A tryptophan on a loop of the target sat among a cluster of methionines, giving the site a greasy, pliable lining. The target was an Activator of Hsp90 ATPase homologue 1/2-like C-terminal domain-containing protein from Pseudomonadota, and the binder was a three-helix minibinder of 82 residues. All structures and binding effects here were inferred by computation, not observed.

Target: MNDQIVEPTILTREYDAPIQLVFEAWTKVEHLSKWMVPMPGVSCEFTKADIKAGGESLHKMTMPNGFEMWLYSKYLEIVEPHTVVFVQSVSNEQGEILPSPQMPNWPKEMKTTVKLEENGSKTKLQLIWEPVNASSEEVAAFDSSREQHGAGWGSGLESLEKYLSEV

Starting binder: SKAEELLKEVEELKEDIEKIESSEEFHEAFERFRELAKRFQELKKEAEESGNASEEERKILKKISYLLSAIFQFLAMFSPQL

Each step edited the parent, meaning the best binder so far.

Step 1 was S23D/F33K/F72H, written here as S23->D/F33->K/F72->H. Binder S23 had hydrogen-bonded to target E158, while the phenylalanines lay against target M39, M61, M63 and F67. The predicted verdict was strongly destabilizing for binding. The variant could not be placed reliably. Charge repulsion and polar groups among methionines were plausible causes.

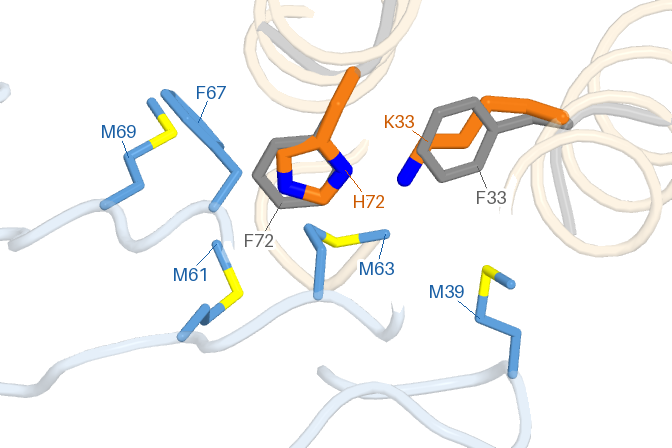
F72->H/F33->K laid onto the parent's pose near target M39, M61, M63 and F67, with old side chains gray, new ones orange and target residues blue. Here and below, any dashes link polar atoms that lie close in one sampled model; the text counts only contacts that most of the models share.

Step 2 was E21->K/F78->M. Binder loop residue E21 had grazed target E147, and F78 on helix 3 had met target W106, S145, Q148 and H149. Given these edits, binding was expected to improve, and both were kept. Methionine held the same partners, while lysine settled against E147, probably replacing repulsion with attraction.

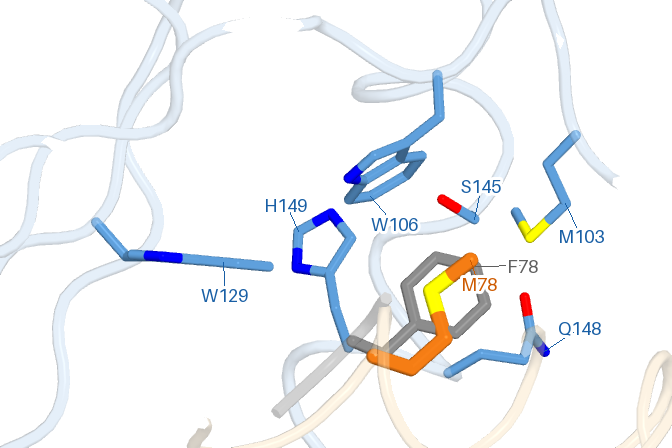
F78->M beside target W106, S145, Q148 and H149.

Step 3 was I17->M/M78->L. Binder I17 on helix 1 had brushed target Q148, and M78 had occupied the pocket by target W106. As a result of the edits, predicted affinity fell, and the parent stayed. Position 17 gained nothing, and leucine retained only target Q148, suggesting that its branched chain lacked methionine's reach.

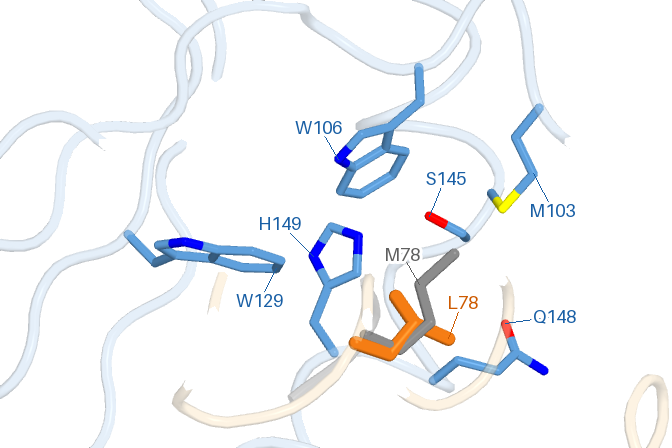
M78->L beside target W106, S145, Q148 and H149.

Step 4 was F30->Y/F74->E. Binder F30 on helix 2 had covered target P38 and M39, and F74 on helix 3 had touched target M103 and Q148. The variant was entered as an impaired binder by prediction and dropped. Tyrosine lost P38, glutamate lost Q148, and binder M78 lost most of its partners. Either added polarity may have unsettled the packing.

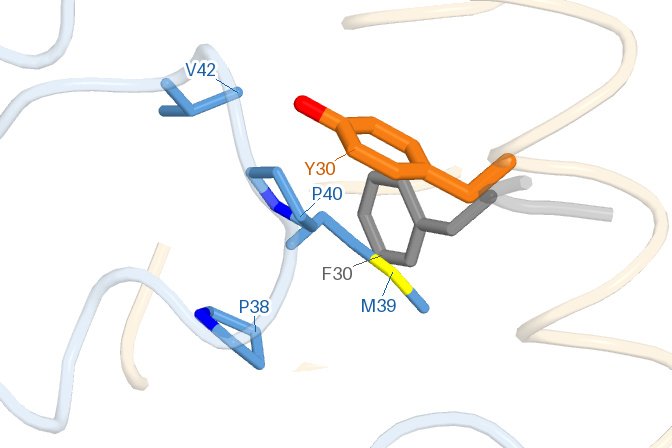
F30->Y near target P38 and M39.

Step 5 was A76->L/L82->M. Binder A76 on helix 3 had scarcely reached target M69, and the terminal L82 had rested on target L32 and M36. Carrying these edits, the binder outperformed the parent in modelled binding and replaced it. Leucine engaged target M61 and M69, apparently filling a gap, while methionine added target H59, Y75 and F86.

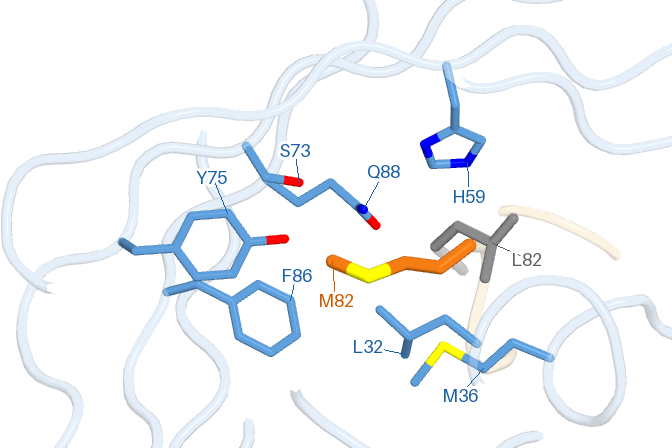
L82->M among target L32, M36, H59, Y75 and F86.

Step 6 was Y66->R/M77->V/M78->L, all on helix 3. Binder Y66 had hydrogen-bonded to target Q102, M77 had spanned target M69, V90, M103 and W106, and M78 had filled its pocket. With these edits, the complex was predicted to form far less readily, so none was kept. The hydrogen bond disappeared, valine lost M69 and V90, and leucine lost target S145. The shorter chains probably underfilled the site.

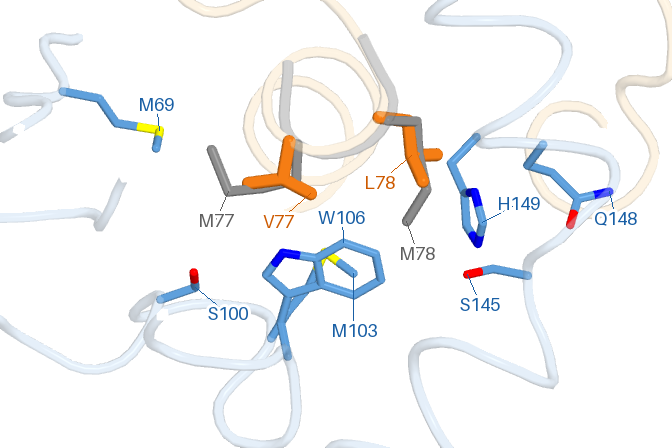
M77->V/M78->L near target M69, M103, W106 and S145.

Step 7 was Q73->V/L76->V. On helix 3, binder Q73 had hydrogen-bonded to the backbone of target Q102 and M103, and L76 had touched target M61 and M69. The computed verdict was stabilizing for binding, and the variant became the parent. Binder V76 kept both partners, and V73 nestled against target F67, P101 and M103. Several hydrogen bonds vanished, so compact nonpolar packing seemed to count for more here.

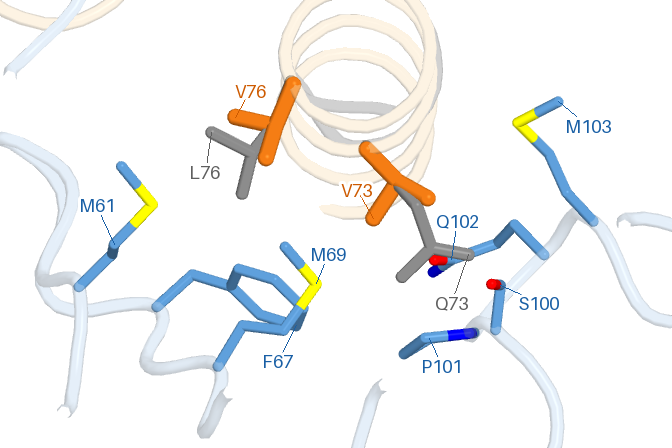
Q73->V/L76->V near target M61, F67, M69, P101 and M103.

Step 8 was K21->R/F26->E. Binder K21 had leaned on target E147, and F26 on helix 2 had covered target A151, G152 and S155. Given this pair, expected binding was greatly diminished, and the parent stood. Arginine made a salt bridge to E147, and glutamate kept the ring's neighbours. Burying a charge against those small, uncharged residues likely outweighed the bridge.

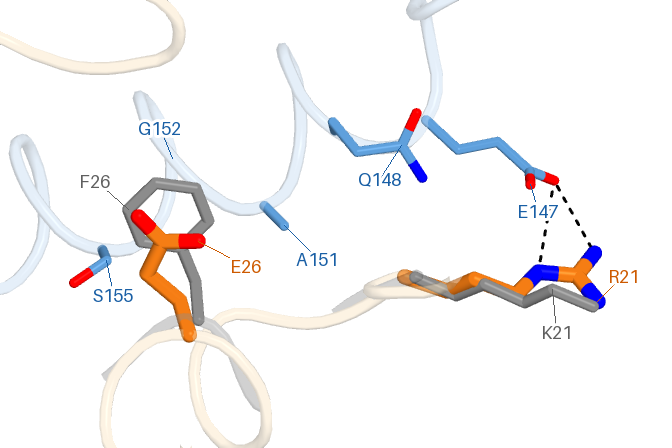
K21->R/F26->E beside target E147, A151, G152 and S155.

Step 9 was Q41->H/V73->L. Binder Q41 on helix 2 had met target P64 and N65, and V73 had touched target F67, P101 and M103. Some predicted affinity was lost as a result, and the edits were discarded. Histidine found no lasting partner, while leucine ran along target S100 to M103 but left F67, as did binder S69. The longer chain may have fitted less snugly.

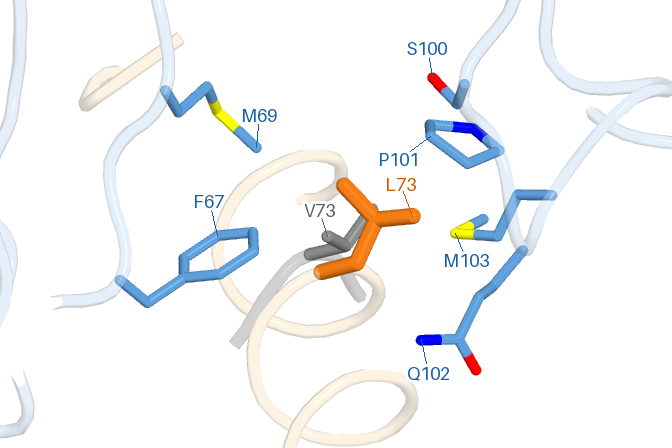
V73->L near target F67 and S100 to M103.

Step 10 was I20->W/Q81->R, both in binder loops. The backbone of I20 had hydrogen-bonded to target Q148, and Q81 had contacted target L71 and Q88. This variant went down as a severely impaired binder in the prediction and was set aside. Tryptophan preserved the backbone bond, but arginine moved to target M36 and P38, and binder P80 left target W35. The added bulk may have displaced the tail.

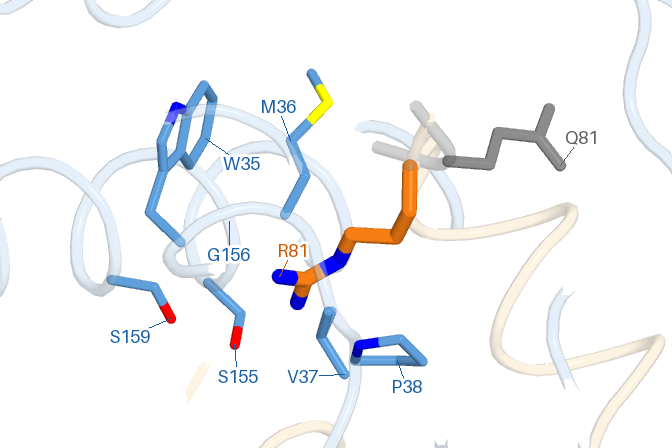
Q81->R near target W35, M36 and P38.

Step 11 was R34->V/K38->F/M77->L. On helix 2, binder R34 had touched target P40 and K38 had lacked a steady partner, while M77 had reached target M69, V90, S100, M103 and W106. The binder bearing all three edits surpassed the parent in predicted binding and was carried forward. Valine met target M39, phenylalanine met target G41 and P64, and leucine retained M69, M103 and W106. A broader nonpolar face on helix 2 plausibly helped.

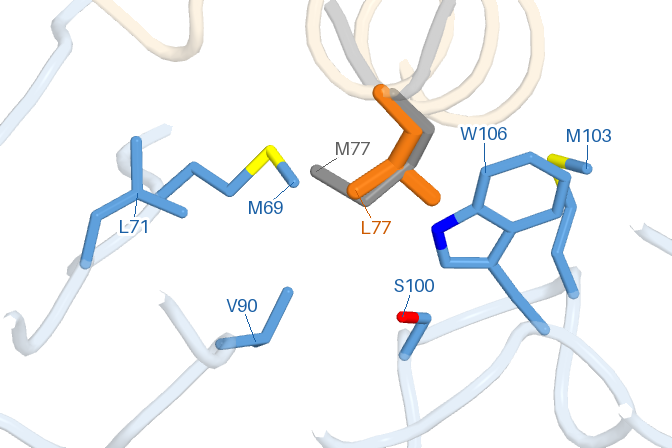
M77->L among target M69, V90, M103 and W106.

Step 12 was I20->F/F26->Y. Binder I20 had bonded through its backbone to target Q148, and F26 had lain across target A151, G152 and S155. Once so edited, the binder was expected to form its complex less readily, and the parent remained. Phenylalanine added packing on Q148 and A151 and tyrosine kept its partners, but binder M78 lost a backbone bond to target W153, and P80 lost target W35 and G156. Extra bulk perhaps shifted the pose.

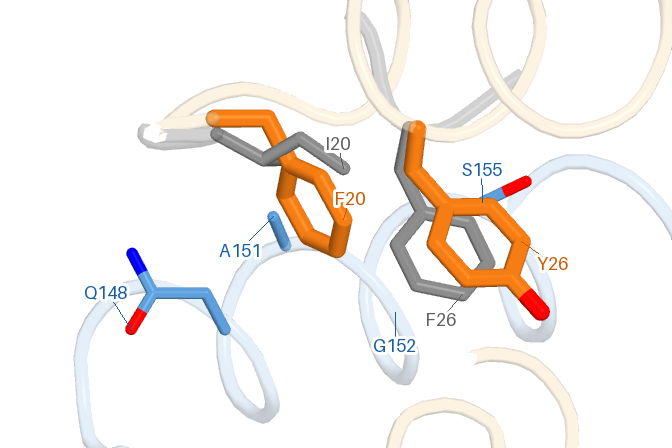
I20->F/F26->Y beside target Q148, A151, G152 and S155.

Step 13 was F33->A/S69->N. Binder F33 on helix 2 had touched target M63, and S69 on helix 3 had touched target F67. The modelled verdict was stabilizing for binding, and both edits were adopted. Alanine made no stable contact, while asparagine kept F67 and hydrogen-bonded to target N65. Binder V34 and A37 gained target P64 and N65 respectively, perhaps because removing the ring let helix 2 settle closer.

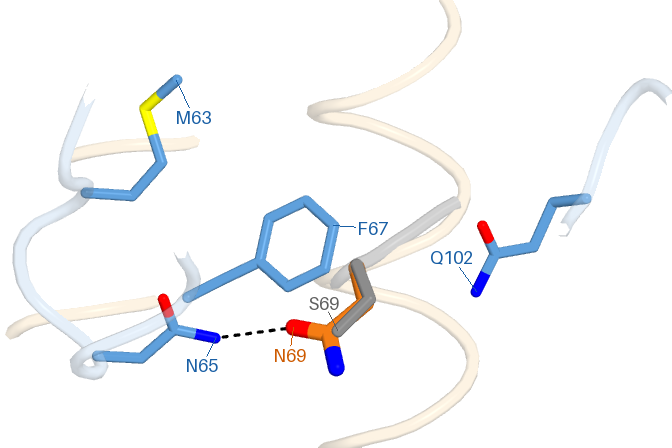
S69->N near target N65 and F67.

Step 14 was F74->T/Q81->S. Binder F74 had contacted target M103 and Q148, while Q81 by then only skimmed target M36, P38, M61 and L71. Given these edits, expected binding was essentially unaltered, and the parent was retained. Threonine kept M103 and serine touched M61, suggesting that neither position needed a large side chain.

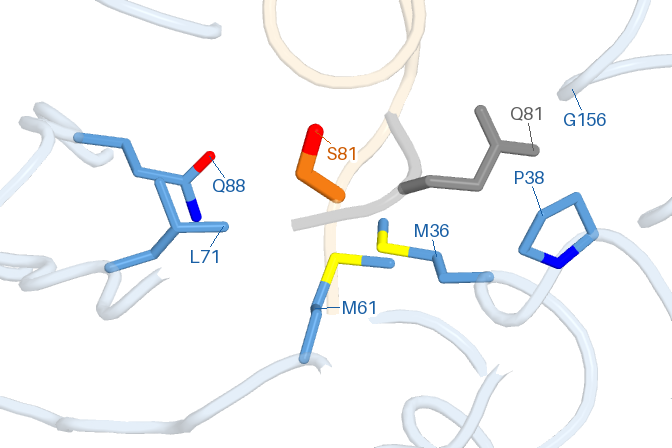
Q81->S near target M36, P38, M61 and L71.

Step 15 was F40->Y/F74->T. Binder F40 on helix 2 had grazed target N65, and F74 had rested on target M103 and Q148. Predicted affinity was neither appreciably gained nor lost, so the parent stayed. Tyrosine packed against N65 and threonine again kept only M103. Two backbone hydrogen bonds were lost elsewhere, possibly offsetting the new packing.

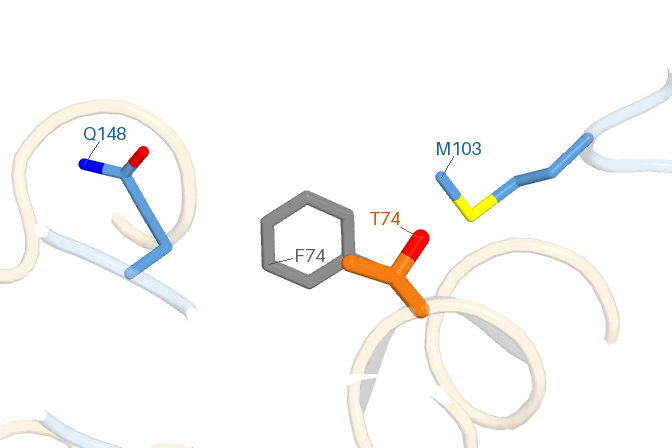
F74->T beside target M103 and Q148.

The best design came from step 13 and carried E21->K/F33->A/R34->V/K38->F/S69->N/Q73->V/A76->V/M77->L/F78->M/L82->M. It was predicted to bind far better than the starting binder, with a confidently modelled interface.

Final binder: SKAEELLKEVEELKEDIEKIKSSEEFHEAFERAVELAFRFQELKKEAEESGNASEEERKILKKISYLLNAIFVFLVLMSPQM

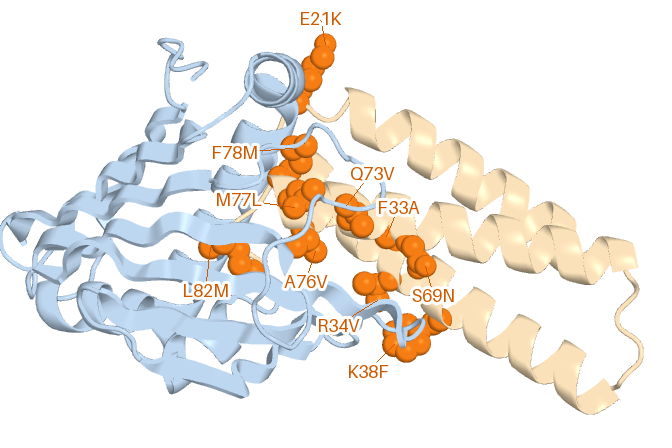
The final complex, with the target pale blue, the binder pale orange and side chains that differ from the start as orange spheres.

Because edits always came in groups, preferences at single positions remained inferences. The predictions favored a nonpolar binder helix 3, with F72, compact V73 and V76, and L77 against the target's methionine-rich surface, and a long, flexible M78 between target W106 and H149. On binder helix 2 they favored phenylalanines at 26, 30 and 38, valine at 34 and a small residue at 33. Around that core, they favored lysine at 21 near target E147, asparagine at 69 near target N65, and a terminal methionine.

Binder positions 74 and 81 tolerated small polar residues. The predictions disfavored variants with charge at 26, 33, 74 or 81, tyrosine at 26 or 30, aromatic bulk at 20, leucine at 73 or 78, or valine at 77.